# Mutational analysis of a minibinder against a lotus polygalacturonase inhibitor-like protein

The target is the polygalacturonase inhibitor-like protein of Nelumbo nucifera.

Target sequence: MLYSNKLTGTIPDSFGSFKDGEYGGFTLDLSHNQLSGGIPTSINVSSIDLSHNKLSGDASMLLRENGAAEWIYLSHNQLDFDLTKVKFPKKIKVLDLSHNQIHGNIPKQLINKLDLESMDLSYNQLCGKILFGGNVQKMGAKSFAHNRCLCGHHSRTSANKPVCMQ

Starting minibinder: MDFVEEIKKVLDEVMEAVESTPPEKNPKWTELKQMLELMYVNLQKQLERFERQSDPKRKEKMKEFIEKHLEKFLNLYEEFKKQN

Folding the sequences together gives this model.
């Protein structure tokens, strides 16, 4: 195995030839390497694991509403973009953006409109209110922890009072 | 030799040849080498996923995917060789 956990450099734009998702469950998996630079906007596959690299910049095009994404693993990188206006594909099932530098507010879509199996936004720079929604209850508080200024509403088990995390 | 072992052998032989090739000074050579490295890593991970898959229908589709991308990998290697 010539490149186990050692692959460095950037992902070139021409790498987008991996758009082929016709059989369902295609995985682009370059995780646990030392890849740097941005994620090419040309990548459009259903299953993507780029976790545990040194990738930076804006991943929003990978998450675009008309894209193929269903299983997205981008944790433990240096991604830095505004999540506020990102629109996600309706068929998205897994979204792991944890351990990055992502900022802005959590879009209502992630809270109320998507049938997510798993979501993790922890360890980022997110702010704003965490709106009530099925995904908040389903994923739990840990999925939002360790952000800059997220505020949530407590359930009916105690005081119904927003708590803002600093 | 089973499917996984045969593919791994082809991938390793190509990348050994790629790594033995003296560097060229042009950006095309550099990009092709990087693409081959990325495709190698991805295909190796897809072979690992294939071995863990227990559903015969999914394994057959994964095999088709691996074969298509192996063909793309080999075509890219032919383009790489043309840079010398």
């Amino acid at each position: 195995m010539l490149y186990s956990n050692k692959l460095t450099g950037t992902i070139p734009d021409s790498f987008g030839s991996f758009k082929d998702g016709e059989y369902g469950g295609f995985t682009l998996d370059l995780s646990h390497n030392q890849l740097s630079g941005g994620i090419p906007t040309s990548i459009n596959v259903s299953s993507i694991d780029l976790s545990h690299n040194k990738l930076s910049g804006d991943a929003s095009m990978l998450l675009r509403e008309n894209g193929a994404a269903e299983w997205i693993y981008l944790s433990h990188n240096q991604l830095d973009f505004d999540l506020t206006k990102v629109k996600f594909p309706k068929k998205i099932k897994v979204l792991d953006l944890s351990h990055n530098q992502i900022h802005g507010n959590i879009p209502k879509q992630l809270i109320n409109k998507l049938d997510l199996e798993s979501m993790d936004l922890s360890y980022n720079q997110l702010c704003g209110k965490i709106l009530f929604g099925g995904n908040v209850q389903k994923m739990g508080a840990k999925s939002f922890a360790h952000n800059r200024c997220l505020c949530g509403h407590h359930s009916r088990t105690s005081a119904n009072k927003p708590v803002c995390m600093q | 030799m089973d499917f996984v072992e045969e593919i791994k052998k082809v991938l390793d032989e190509v990348m050994e040849a790629v790594e033995s090739t003296p560097p060229e000074k042009n950006p095309k050579w550099t990009e092709l080498k990087q693409m081959l490295e990325l495709m190698y890593v991805n295909l190796q991970k897809q072979l690992e996923r294939f071995e863990r898959q227990s559903d015969p229908k999914r394994k057959e589709k994964m095999k088709e995917f691996i074969e298509k991308h192996l063909e793309k990998f080999l075509n890219l290697y032919e383009e790489f060789k043309k840079q010398n």

All structures and changes in binding described here are computational predictions, not experimental observations.

## The target's N-terminus and the aromatic patch at F18 and F26

Step 1, E37P, is predicted to be neutral, and the starting design remains the baseline, the best design so far. E37, in the binder's second helix, lies against target Y3 and L7, whereas proline reaches only Y3. Proline usually strains a helix, but neither that nor the lost contact carries an evident cost here.

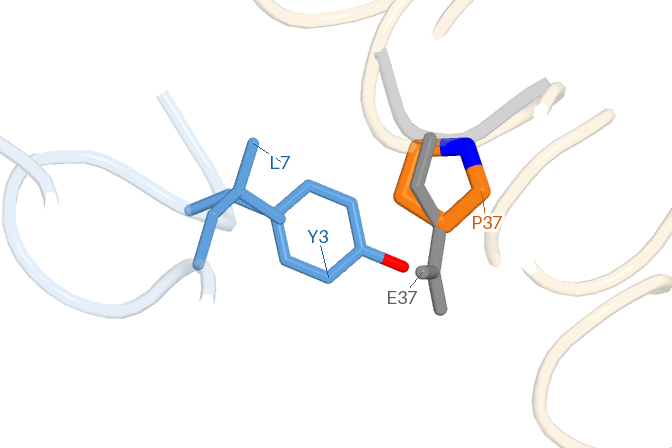
E37P beside target Y3 and L7, with the old side chain in gray, the new one in orange and target residues in blue. Throughout, dashed lines are the polar contacts of just the one model drawn; some don't hold up in repeat predictions, and the text doesn't count them.

In step 2, V41L/F65L/K72N, predicted affinity decreases, and the mutations are dropped. L41 keeps target L7 and L30 but loses Y3. On the third helix, L65 retains target Y23 without F26, and N72 only grazes F18. Binder K45 also loses its hydrogen bond to the backbone of target S31. The cost may be spread over these losses.

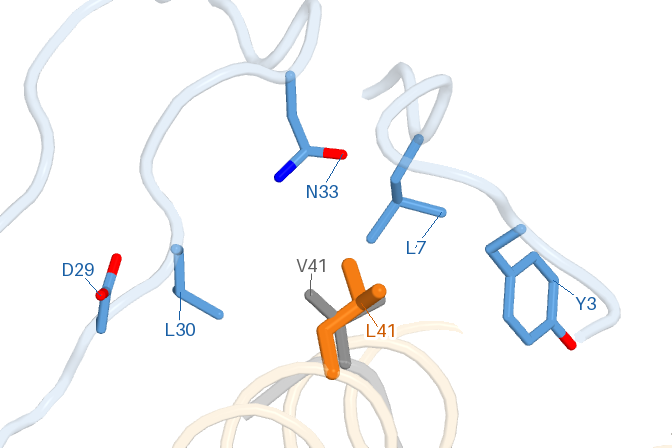
V41L among target Y3, L7 and L30.

Step 3, Y40W/N42Y/K68N/H69F, comes out far behind in the prediction and is discarded. The variant cannot be placed reliably on the target, so its contacts are unknown. In the baseline, Y40 covers target M1, L2 and Y3, N42 hydrogen-bonds to the backbone of target D29, and H69 touches target F18. Larger rings at binder positions 40 and 42 may simply not fit.

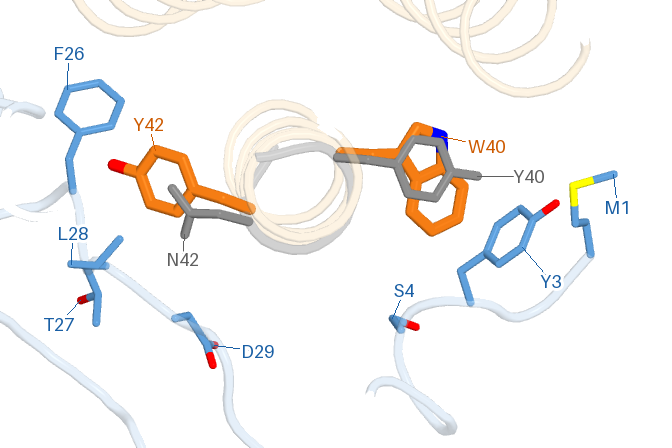
N42Y and Y40W, with target M1, Y3, L28 and D29.

With step 4, E37Q/Q44S/F65N/H69Q, computed binding goes up, and this design becomes the baseline. Q37 and S44 keep their predecessors' partners near the target's N-terminus, while the third helix changes its contacts. N65 gives up packing against target Y23 and F26, Q69 switches from target F18 to F26, and binder K72 now meets F18. Binder M39 also gains target F15. This redistribution may explain the gain, although no single mutation can be credited.

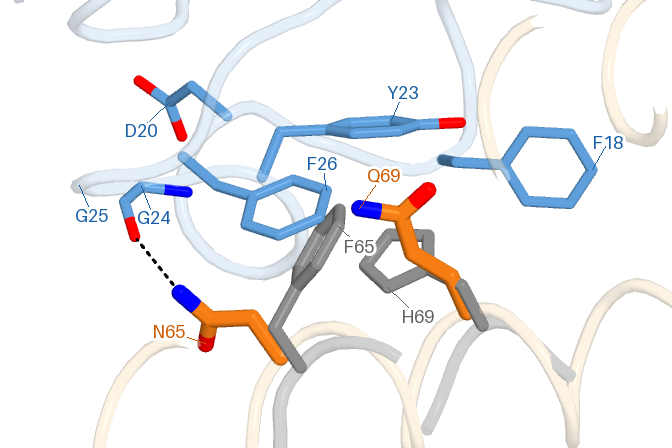
F65N and H69Q near target F18, Y23 and F26.

Step 5, N65D, leaves predicted affinity essentially unchanged, so N65 stays. Asparagine skims target G24, G25 and F26, and aspartate skims the latter two, while binder M39 loses target F15. So loosely engaged a position can apparently accept a charge.

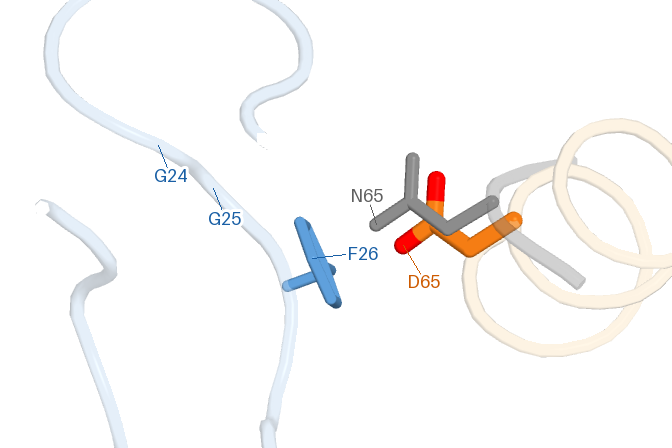
N65D next to target G24, G25 and F26.

## The target's P12 loop and D29 strand

Step 6, Q34I/M35A/I66Y/Q69L, is predicted to weaken binding greatly and is not kept. I34 still rests on target P12, but its side chain cannot make glutamine's hydrogen bond to the T10 backbone. M35 lay against target S14 and F18, whereas alanine scarcely reaches F15. L69 keeps target F26, and binder position 66 has no stable contact before or after. The losses at 34 and 35 are plausible causes, evidently not offset by a new bond from binder N42 to the backbone of target T27.

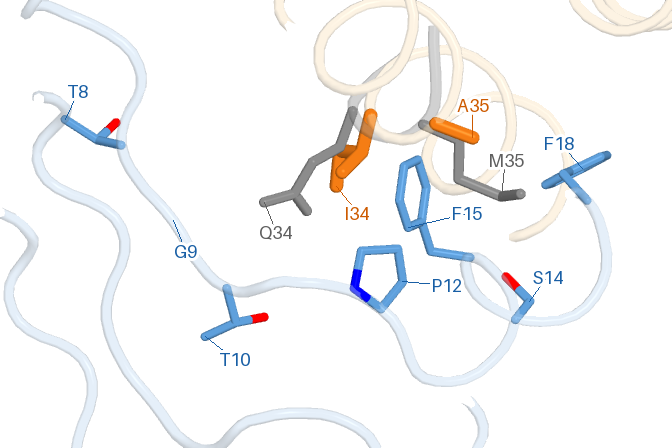
Q34I and M35A along target T10, P12, S14 and F15.

Computed binding goes down sharply in step 7, K45E/Q46K/R49W/K72R, and the baseline stands. No dependable binding mode emerges, which leaves only the old contacts to reason from. K45 forms a salt bridge with target D29, R49 pairs with target D29 and D49, and Q46 bonds to the backbone of target T27. Removing both positive charges and placing glutamate beside the aspartates probably turns attraction into repulsion.

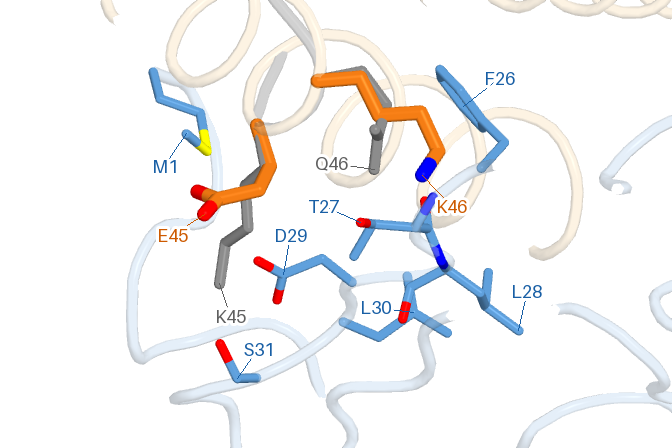
K45E and Q46K laid onto the baseline pose, beside target T27, D29 and S31.

Step 8, M39H, is predicted to be beneficial and is carried forward. Histidine touches target F15 and F18, as methionine did, and binder K68 gains contact with target F26. A flat imidazole ring may suit the phenylalanines better than a flexible chain, but the unchanged partners leave the reason open.

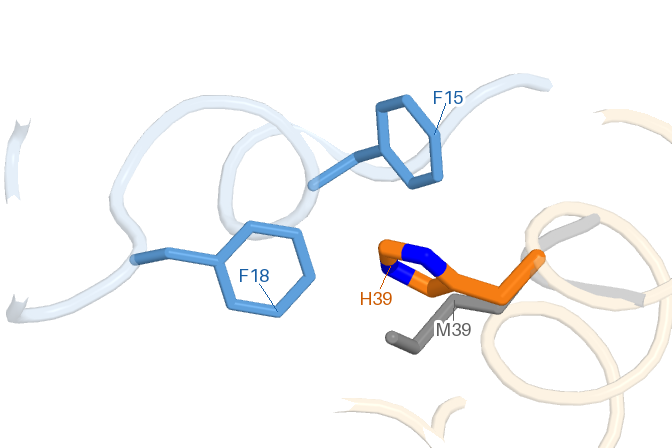
M39H with target F15 and F18.

Predicted affinity increases in step 9, K45H/Q46L/K72I, which supplies the new baseline. K45 touched target M1 and D29 and bonded to the S31 backbone. Histidine lies against M1, D29, L30 and S31, and hydrogen-bonds to both the side chain and backbone of D29. L46 keeps packing against target T27 but loses the bond to its backbone, which binder Q69 now makes. I72 retains target F18, and binder L38 gains target P12. The closer fit of H45 is an attractive explanation, though its effect is not isolated.

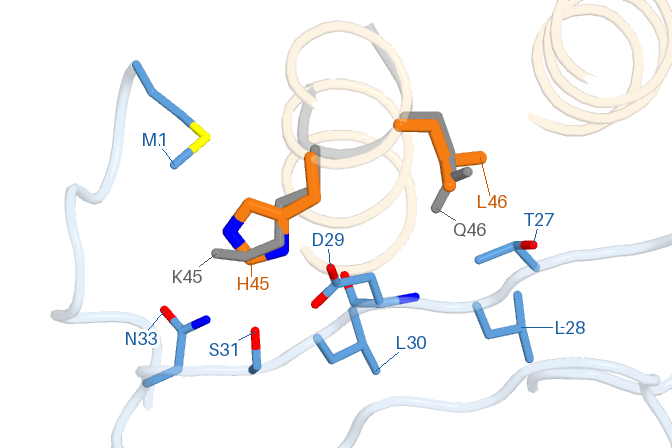
K45H and Q46L against target T27, D29, L30 and S31.

## The hydrophobic centre and its polar flanks

Step 10, E31P/L38F/S44N/K68M, is predicted to be strongly deleterious and is set aside. L38 occupies a hydrophobic site formed by target L7, I11, P12, F15, L30 and L35. Phenylalanine keeps these partners and adds T10, yet binder M35 loses target F15 and binder Q37 loses target L7, as if the ring wedged the helix outward. P31 also forfeits contact with target P12 and the hydrogen bond to S14, while N44 and M68 keep the previous partners. Either crowding at 38 or the loss at 31 could be responsible.

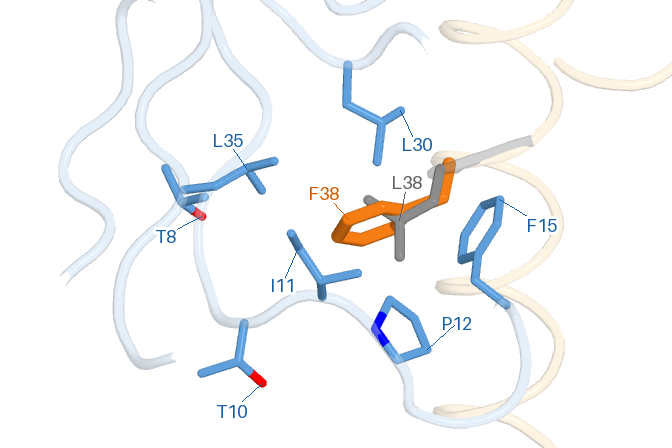
L38F among target I11, P12, F15, L30 and L35.

In step 11, R49M alone is predicted to weaken binding, so arginine is retained. Methionine still touches target T27 but cannot form the salt bridges to D29 and D49. Binder L38, H45 and Q69 each lose some packing too, although N42 gains a bond to the backbone of target T27. As a single mutation, this is the clearest evidence that the acidic patch favors a positive partner.

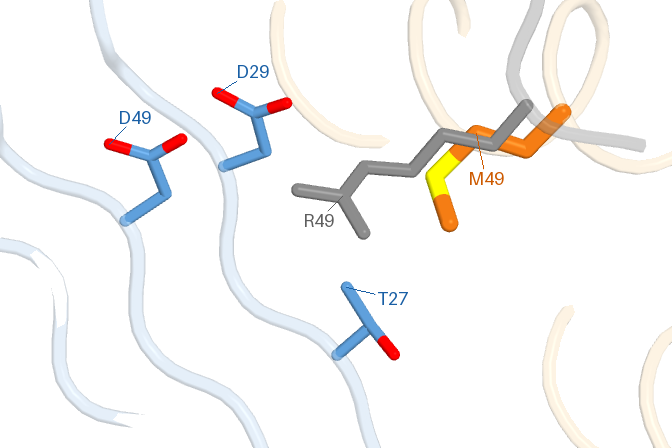
R49M opposite target T27, D29 and D49.

Step 12, M35V/H39M/V41N/N42R, brings a large decrease in predicted affinity and is rejected. The modelled complex is too uncertain to yield contacts. In the baseline, M35 and H39 both touch target F15, V41 sits among target Y3, L7 and L30, and N42 fits against target L28 and the D29 backbone. A polar amide at the hydrophobic position 41 and a long, charged chain at 42 could each disrupt this packing.

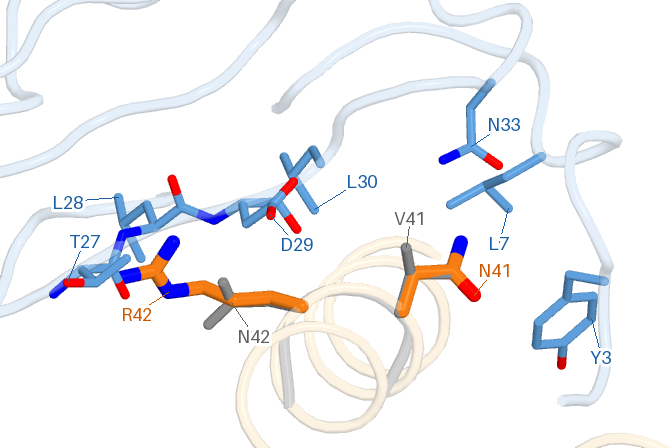
V41N and N42R laid onto the baseline pose, with target Y3, L7, L28, D29 and L30.

For step 13, E31D/L38F/Q69N/I72V, computed binding goes down steeply, leaving the baseline in place. The shorter D31 no longer holds target P12 or S14, and N69 loses the bond to the backbone of target T27, while V72 keeps target F18. F38 gains target T10 but loses L30, and binder Q34, Q37 and K68 lose contacts as well. Both designs containing F38 thus fare poorly, but both also replace E31, so the effects cannot be separated.

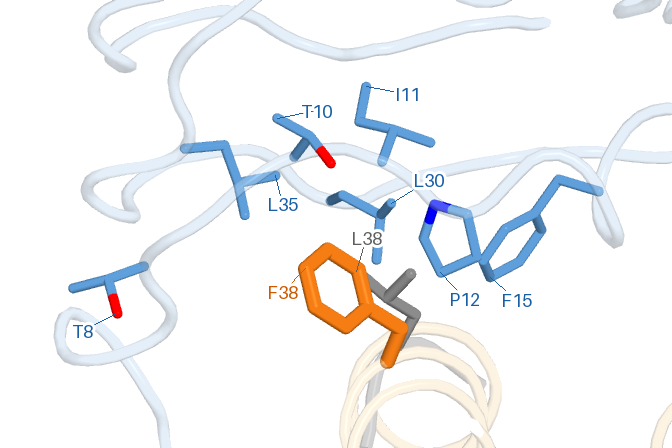
L38F with target T10, P12, F15 and L30.

Step 14, M35V/H45K/R49M, comes out behind in the prediction and is not adopted. V35 keeps target P12 and F15 but loses S14. K45 regains the bond to the backbone of target S31, at the price of histidine's bonds to D29 and its broader packing. M49 merely brushes target T27 and D29, without salt bridges. Since R49M is unfavorable by itself, the contribution of the other mutations is uncertain.

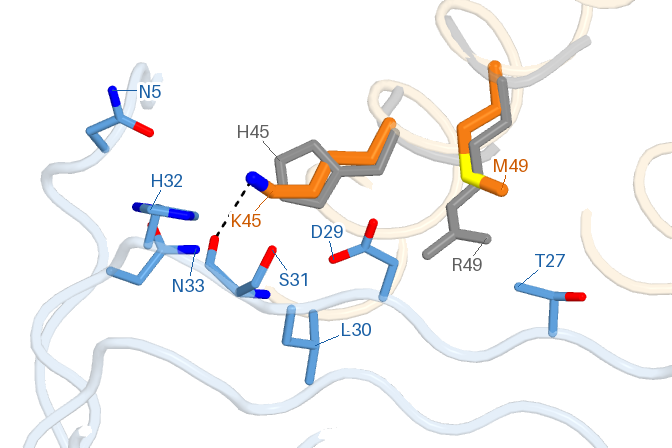
H45K and R49M near target T27, D29 and S31.

Step 15, Q34N/M35Q/L38I, is predicted to weaken binding severely, and the baseline is kept. N34 loses target P12 and the bond to the T10 backbone, Q35 holds only P12, and I38 no longer reaches target I11. Binder E31 lets go of target P12 and S14, and Q37 of target L7. New contacts from binder H39 to S14 and N42 to F15 evidently do not compensate. Even conservative changes in length, polarity and branching appear, in combination, to loosen the helix from this loop.

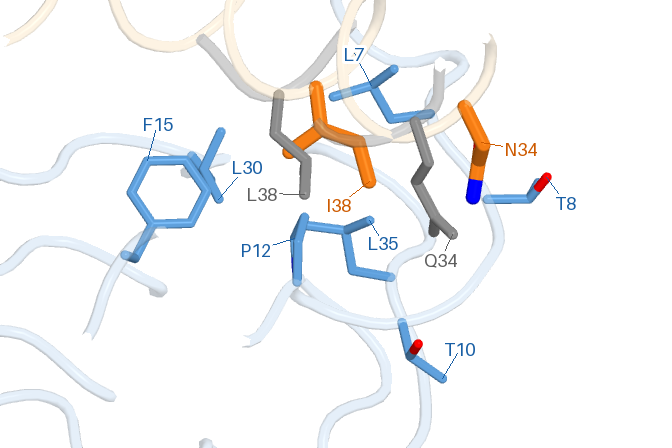
L38I and Q34N beside target L7, T8, T10, P12 and F15.

## The resulting interface

The best design is that of step 9, which carries E37Q/M39H/Q44S/K45H/Q46L/F65N/H69Q/K72I and comes out far ahead of the start in the prediction. Its interface is modelled with confidence.

Final sequence: MDFVEEIKKVLDEVMEAVESTPPEKNPKWTELKQMLQLHYVNLSHLLERFERQSDPKRKEKMKENIEKQLEIFLNLYEEFKKQN

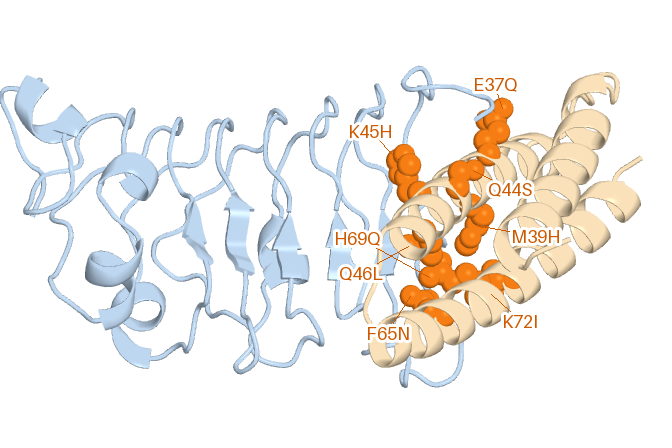
The final complex, with the target in pale blue, the binder in pale orange and side chains that differ from the start as orange spheres.

The predictions favor a binder whose second helix carries the interface, with a hydrophobic centre of moderate size: L38 in the site around target I11, F15 and L30, flanked by M35 and V41, and Y40 over the target's N-terminus. Around it they favor polar side chains of suitable reach, with E31 bonding to target S14, Q34 to the backbone of target T10, and N42 to the backbone of target D29. These preferences are inferred from contacts and combined mutations.

Single mutations support histidine at 39, beside target F15, and arginine at 49, facing target D29 and D49. H45, L46 and I72 are favored as a group, with Q69 supplying the bond to the backbone of target T27. Binder positions 37 and 65 appear tolerant. The predictions disfavor removing the positive charge at 49 and, less certainly, an acid at 45, extra bulk at 38, 40 or 42, a polar residue at 41, and shorter side chains at 31, 34 and 35.